Substitutions in a nanobody against a Halieaceae cupin

The binder covers a patch of the cupin where strands and loops meet a helix, and where hydrophobic side chains lie among acidic ones.

Target sequence: MRAFASSFDTNDIEWHHIKGEPGDAYNLDYEYSLLGYDLGAGKLDMMMRFRPGGGYCEPHSHIAATSIMILQGEQHLEEQLPDGGVKKIVRKAGEYALTGRDALPHLETGGPDGAVILLSLQTDTGILFEAFDPTFNKLFDFSIEDMVERWEGR

Starting nanobody: QVQLVESGGGSVQAGGSLRLSCVASGDTSRIKIYGWFRQAPGKEREGVAALFTGTGYTYYADSVKGRFTVSLDNAKNTVYLQMNSLKPEDTALYYCAAEPPHGFSFLRRSKYKYWGQGTQVTVSA

A model of the two together, with the target as the first chain:
């Protein structure tokens, strides 16, 4: 078990900025903070932040049971439907959602004032997410160990 | 804590074929993507091909599509680049690279943490 933060105050926690490159299909631009984890329990808590005028995170779907709480701003999602259509979802500050392995792949970004989102993840396999390319071909599974390694190598 | 060693380079006439190998060692179980890059004299290093280890999904630069094939032998921790129909403009030092990716531009060198030392490919007219 390890904890990296004891606060949800965005000025008191450390952030890792993930930014894409010119020519990417989407403007990849977001921040995350690993709050803590327990590998034996399959538990990981993190924050995501989309700044005003920022971009998207990597196309993904949730595998771990994920509790989502919107702390500030708005979470904007574009879910990919099996028929090729897109379902748009907006979650505002104070809203809660629970998602997991039956969730559809999606694009995610913040609203006009950005977003701060708490994610509390529980996995029975060690896998947190599936990652996709911009046309929603699956690329890889992303594990708790992958997230910890990314955080420690920031 | 990943080491990459390329081999299989050499000289060949235009229209010929070569197969490059890259043996990965160390903590390879967590590698999500392998890439092949090349650098001709006086030019910037450019991406050639990439392969995702879990799904086998591949990307190719337009200049090599249909001629080059990337593949992986998980049992040997070896990634291959089969280069067919070689042209003089394919002459370059070829590098193997590995890392978990950020973003979408998998043929960009900035996405890769681990690099080999390179193997020379020379294609004569």
């Amino acid at each position: 078990m390890r904890a990296f933060a004891s606060s949800f105050d965005t000025n008191d926690i450390e952030w890792h900025h993930i930014k894409g490159e010119p020519g990417d299909a989407y403007n990849l631009d977001y921040e995350y903070s690993l709050l803590g984890y327990d590998l034996g329990a399959g538990k990981l808590d993190m924050m995501m932040r989309f700044r005003p005028g920022g971009g998207y995170c990597e196309p993904h779907s949730h595998i771990a049971a994920t509790s989502i709480m919107i702390l500030q701003g708005e979470q904007h999602l574009e879910e990919q439907l099996p028929d090729g259509g897109v379902k748009k979802i907006v979650r505002k500050a104070g809203e809660y959602a629970l998602t997991g392995r039956d969730a559809l792949p999606h694009l995610e970004t913040g609203g006009p004032d950005g977003a701060v989102i708490l994610l509390s993840l529980q996995t029975d396999t060690g896998i947190l997410f599936e990652a996709f390319d911009p046309t929603f071909n699956k690329l890889f599974d992303f594990s708790i160990e992958d997230m910890v390694e990314r955080w420690e190598g920031r | 804590q990943v080491q990459l060693v390329e081999s299989g380079g050499g000289s060949v006439q235009a229209g010929g074929s070569l197969r490059l190998s890259c043996v990965a060692s160390g903590d390879t179980s967590r590698i999500k993507i392998y890439g092949w890059f090349r650098q001709a004299p006086g030019k910037e290093r450019e991406g050639v091909a990439a392969l995702f280890t879990g799904t086998g999904y591949t990307y190719y630069a337009d200049s090599v599509k249909g001629r080059f094939t990337v593949s992986l032998d998980n049992a040997k921790n070896t990634v291959y680049l089969q280069m067919n129909s070689l042209k003089p403009e394919d002459t370059a030092l070829y590098y193997c690279a590995a890392e978990p990716p950020h973003g979408f531009s998998f043929l960009r060198r900035s996405k890769y943490k681990y690099w080999g030392q390179g193997t020379q490919v020379t294609v004569s007219a």

Plausible as they may seem, all structures and binding effects here are computed, not measured. Numbering is sequential along each chain, and CDR1 to CDR3 are the nanobody's binding loops.

1. How does T55D/K111E alter recognition of the target? Binder T55 (CDR2) rests against target K138 and L139, hydrogen-bonding to the L139 backbone, while K111 (CDR3) touches target E21. Predicted recognition worsens, and no reliable pose emerges. Acids beside hydrophobic L139 and negative E21 may both be unwelcome, but their effects cannot be separated.

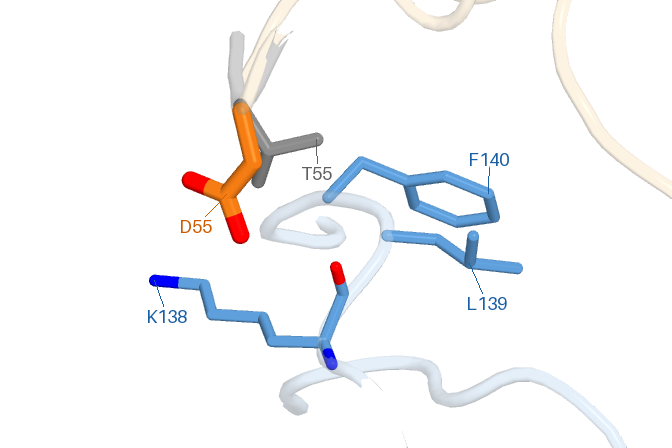
T55D near target K138, L139 and F140, with the old side chain gray, the new one orange and target residues blue. In every panel, a dashed line is a polar contact in that particular model; the text counts only contacts that most of the models share.

2. Would R30K/F104H be preferred over the running best? Binder R30 (CDR1) touches target E145 and forms salt bridges with D146 and E149; F104 (CDR3) lies against target Y26, E58, P59 and P134. No, predicted binding is about equal, so the starting design stays. K30 finds no lasting partner, H104 keeps its predecessor's contacts except E58, and binder T55 stops leaning on target L139. These losses do not explain the tie.

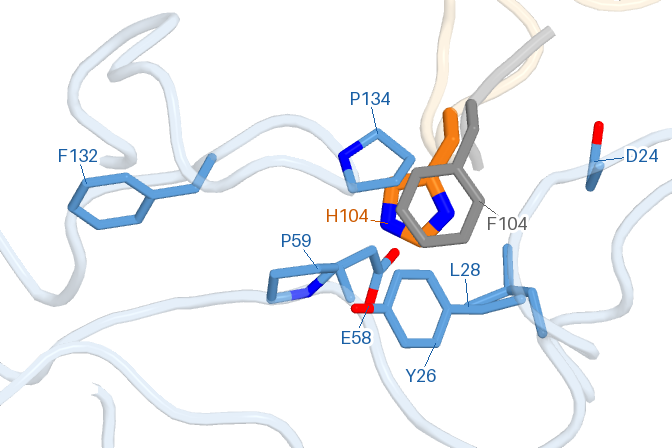
F104H among target Y26, L28, E58, P59 and P134.

3. Does P100N weaken or strengthen the binder's grip? Binder P100 (CDR3) has no steady contact with the target. Neither: the predicted grip is essentially unchanged, and proline stays. N100 hydrogen-bonds to target D146, and backbone hydrogen bonds link binder P101 to target R150 and binder G103 to target E58. These may only offset the loss of bonds to water or of proline's rigidity.

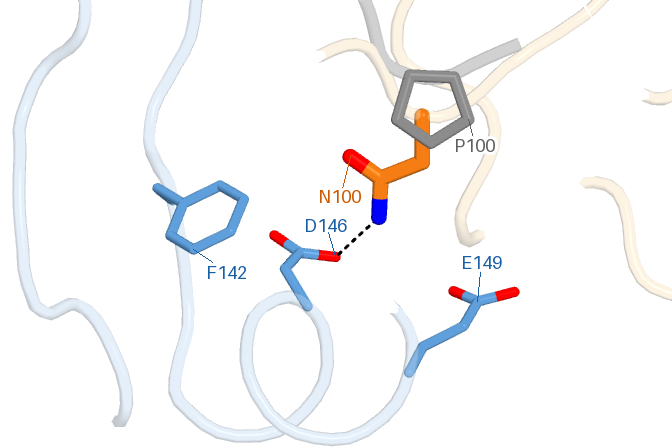
P100N near target F142, D146 and E149.

4. Does P101M/R108L affect binding? In CDR3, P101 touches target F140, while R108 forms a salt bridge with target E21 and hydrogen-bonds to the P22 backbone. It doesn't appear to in the prediction, and neither substitution is kept. The pose shifts: M101 meets target E149 and R150, and L108 touches E21 without polar bonds. Binder H102 and F104 reach target F140, while binder K32 loses F140 and D141, and R30 loses E145. Gains and losses plausibly cancel.

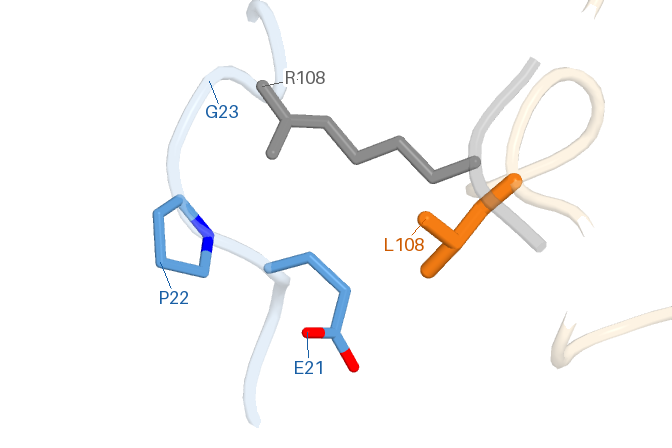
R108L beside target E21, P22 and G23.

5. Does G103D/S105K raise, lower or preserve binding? In CDR3, G103 grazes target L28 and S105 hydrogen-bonds to target D24. It lowers predicted binding, leaving no dependable pose. Aspartate may sit poorly near target L28 and E58, or lysine may be too long for serine's place; either could be responsible.

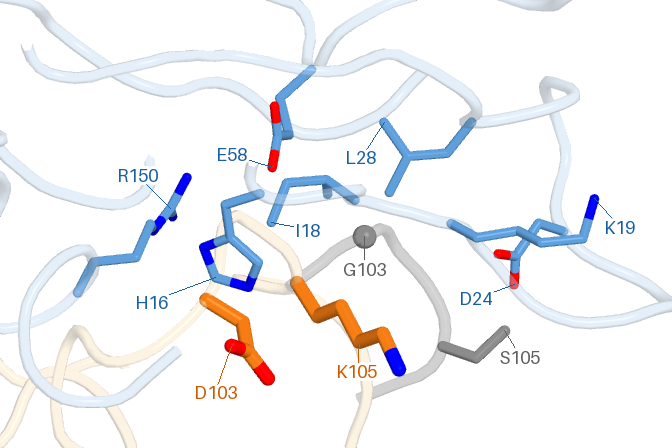
G103D/S105K laid onto the earlier design's pose, near target I18, D24, L28 and E58.

6. Does Y59G strengthen or weaken the complex? Binder Y59 (CDR2) hydrogen-bonds to target D133. It weakens the modelled complex, which has no trustworthy pose. Glycine removes both the ring and its hydroxyl, so the lost bond is a likely cause, perhaps alongside a looser backbone.

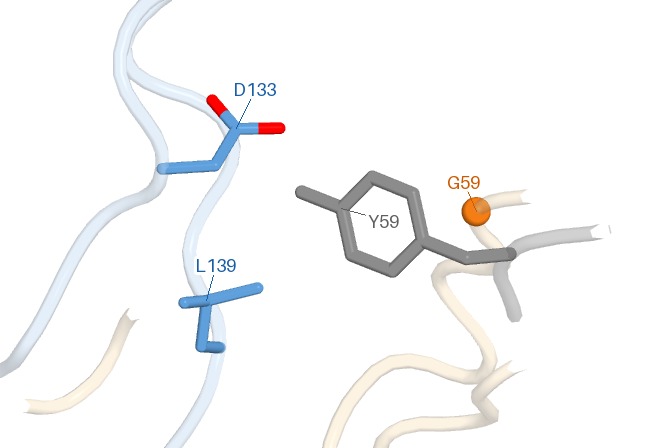
Y59G beside target D133 and L139.

7. How does R108W alter recognition? Binder R108 still holds target E21 and the P22 backbone. Predicted recognition worsens, and the binder's placement becomes uncertain. Leucine also gave up the charge in round 4 and was tolerated, albeit alongside P101M, so tryptophan's rigid bulk is the likelier problem.

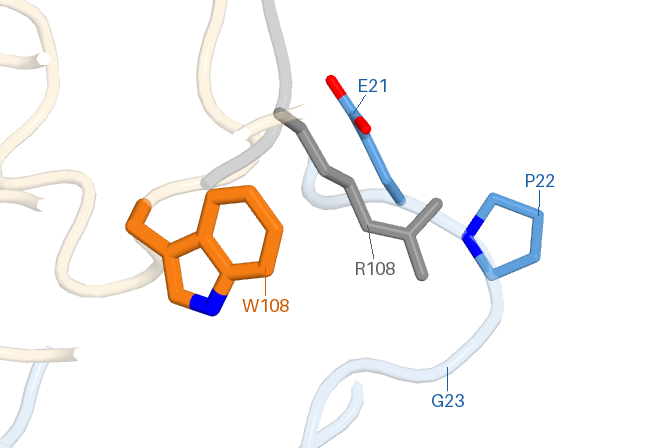
R108W laid onto the earlier design's pose, beside target E21, P22 and G23.

8. Would P101L/G103W be preferred over the running best? Binder P101 rests on target F140, and G103 only brushes target L28. Yes, it is predicted to bind better and becomes the running best. L101 lies against target D146 and E149. W103 fits against target E58, A131, F140 and F142, hydrogen-bonding to the backbone at P59 and F132, while binder F104 gains target L28. The indole seems to fill space that glycine left empty, though neither substitution is tested alone.

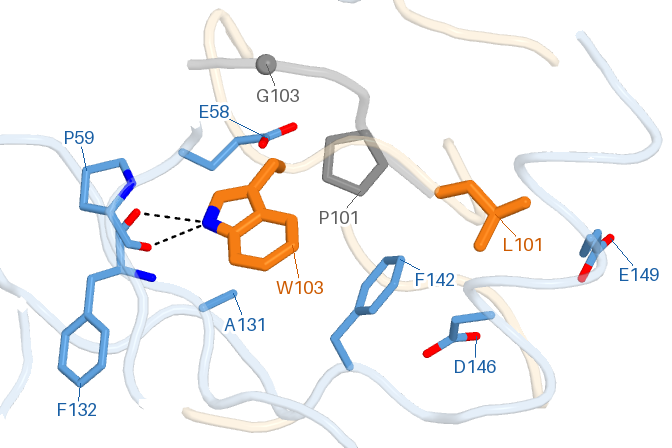
P101L/G103W with the old binder laid onto the new pose, among target E58, P59, F132, F142, D146 and E149.

9. Does Y59L/F106N weaken or strengthen the grip? Binder Y59 now hydrogen-bonds to target D133 and lies against D133 and L139, both of which F106 (CDR3) touches lightly. It weakens the predicted grip. Neither new side chain keeps a steady contact, although binder Y57 gains target L139. Removing both rings probably leaves this patch poorly covered.

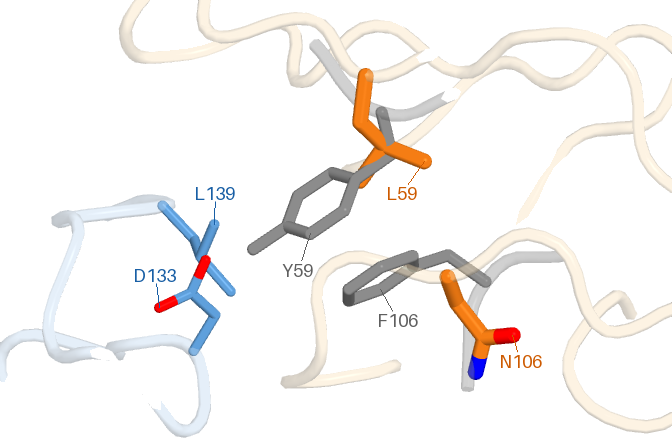
Y59L/F106N near target D133 and L139.

10. Does Y59L alone affect binding? The same tyrosine spans target D133 and L139. It seems to: predicted binding weakens. L59 holds neither residue, and it is not enough that binder Y57 bonds to D133 while Y57 and W103 reach L139. Together with round 6, this suggests that tyrosine's reach and hydroxyl matter in this pose.

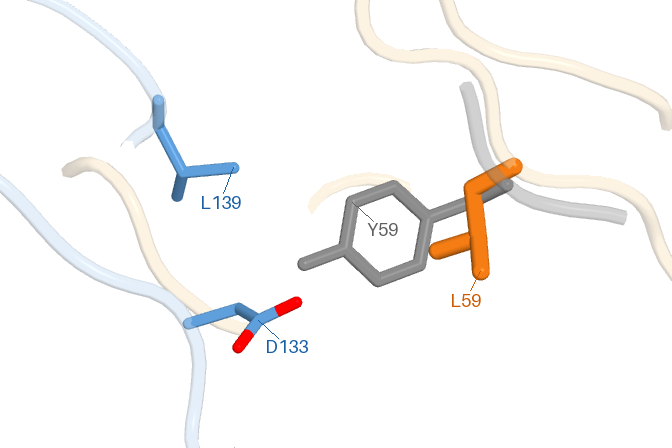
Y59L near target D133 and L139.

11. Does F106L raise, lower or preserve binding? Binder F106 only skims target D133 and L139. It lowers predicted binding. L106 has no lasting contact, though binder Y57 and W103 gain L139. So light a contact hardly explains the loss; the ring may also support CDR3's shape.

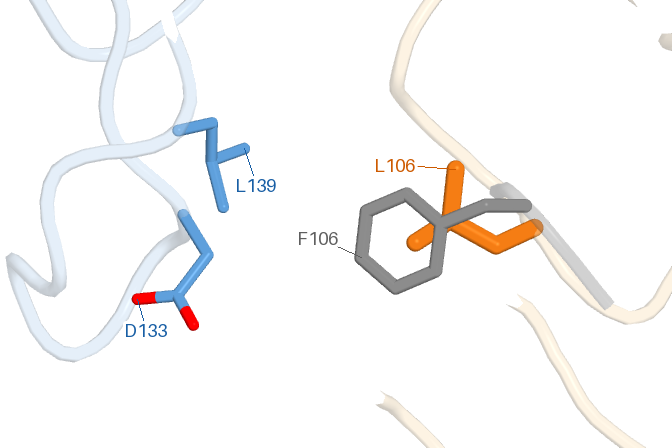
F106L near target D133 and L139.

12. Does G54Q strengthen or weaken the complex? Binder G54 (CDR2) has no steady target partner. It strengthens the modelled complex and joins P101L/G103W in the running best. Q54 lies along target F140 and hydrogen-bonds to the D141 backbone. Binder W103 also gains target L139, and binder K111 bonds to the target's K19 backbone. Glutamine probably suits this strand because it can cover a ring while its amide reaches the main chain.

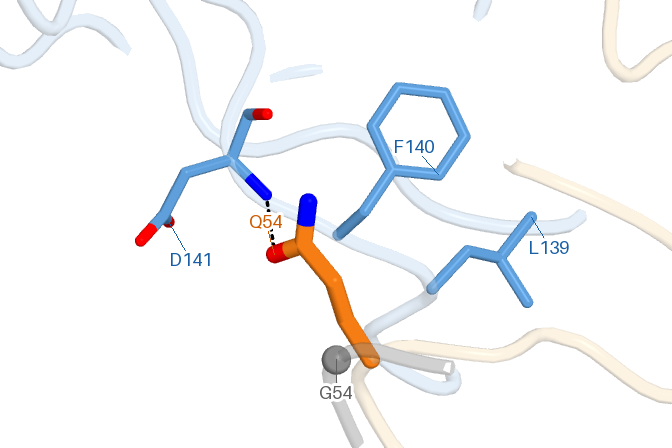
G54Q beside target L139, F140 and D141.

13. How does T55Y/S105G alter recognition? Binder T55 touches target K138 and L139 and hydrogen-bonds to their backbone; S105 bonds to target D24. Predicted recognition is about the same, so the pair is dropped. Y55 stretches along target K138 to D141 and bonds to D141, with which binder Q54 also gains contact. That may merely repay threonine's lost backbone bonds and G105's lack of a partner.

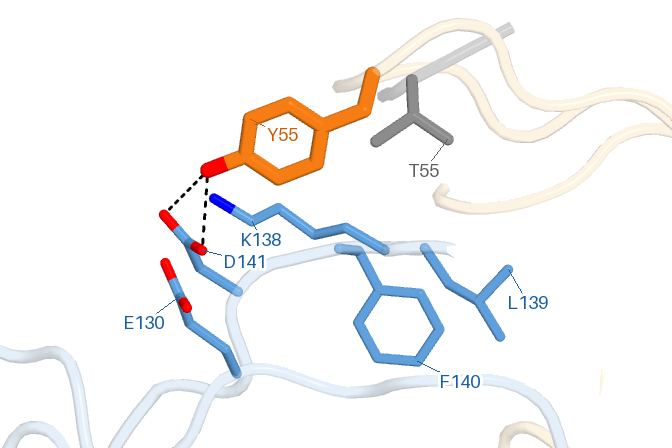
T55Y along target K138, L139, F140 and D141.

14. Would H102W be preferred over the running best? Binder H102 (CDR3) brushes target I18 and R150. No, the reference is predicted to bind better. W102 only grazes R150, and binder K111 loses its bond to the target's K19 backbone. The larger ring apparently finds nowhere to settle in this pose.

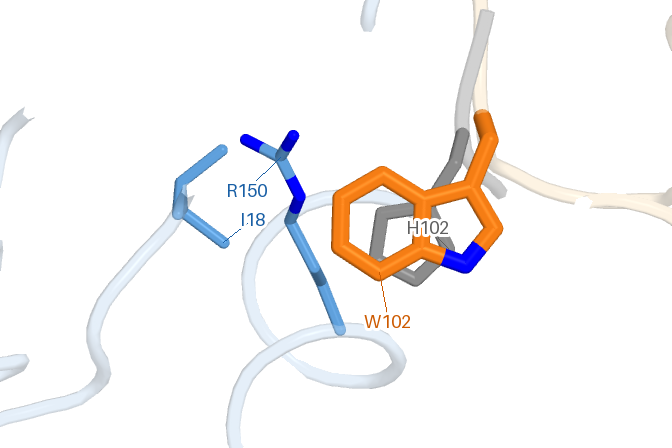
H102W near target I18 and R150.

15. Does H102W/R108A weaken or strengthen the grip? Binder H102 skims target I18 and R150, while R108 touches target E21, bonds to the P22 backbone and now forms a salt bridge with D24. It strengthens the predicted grip, and both substitutions are kept. The pose shifts: W102 settles against target F140, F142 and D146, hydrogen-bonding to D146, while A108 still touches E21. Binder Y57 takes over target D133 from Y59, Q54 gains contact with target D141, and binder K32 leaves target F140. Since H102W alone fared worse, trimming arginine may free the loop to seat the tryptophan, although R108A is never tested alone.

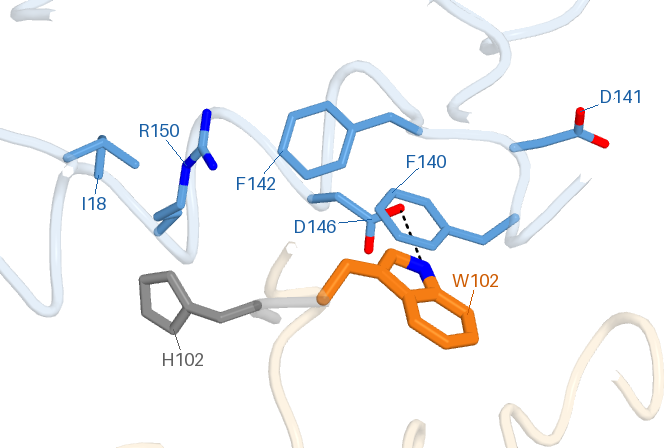
H102W among target I18, F140, F142, D146 and R150.

The overall best carries G54Q/P101L/H102W/G103W/R108A. It is predicted to bind far better than the starting design, with a confidently modelled interface.

Final nanobody: QVQLVESGGGSVQAGGSLRLSCVASGDTSRIKIYGWFRQAPGKEREGVAALFTQTGYTYYADSVKGRFTVSLDNAKNTVYLQMNSLKPEDTALYYCAAEPLWWFSFLARSKYKYWGQGTQVTVSA

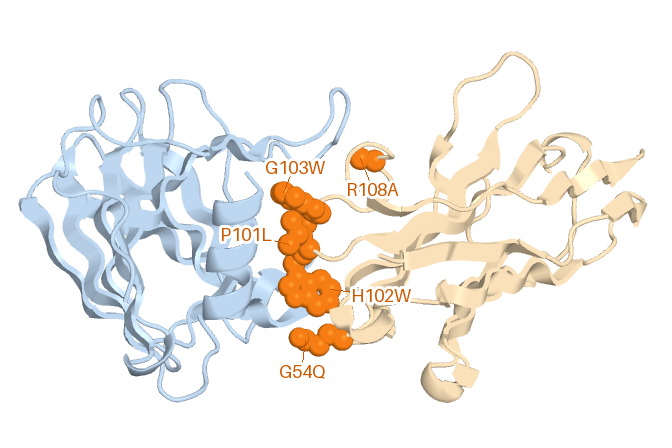
The whole final complex, with the target pale blue, the binder pale orange and side chains that differ from the start as orange spheres.

The predictions favor covering target L139, F140 and F142 with rings, here binder F52, F106 and W102, while F104 spans the patch around target Y26, P59 and P134. They favor neutral hydrogen-bonding side chains along the target's L139 to D141 backbone, as at binder Q54 and T55, and a tyrosine reaching target D133, first Y59 and finally Y57. The target's helix meets binder L101 at E149 and W103 at R150, the latter having left its round 8 site. Binder R30 and K32 pair with the helix's acids, though R30 appears replaceable.

The predictions disfavor shrinking binder Y59 or F106 in the poses tested, placing tryptophan at 108, and introducing it at 102 without alanine at 108. Both pairs that add acids also fare worse, so negative charge deserves caution on this acidic surface.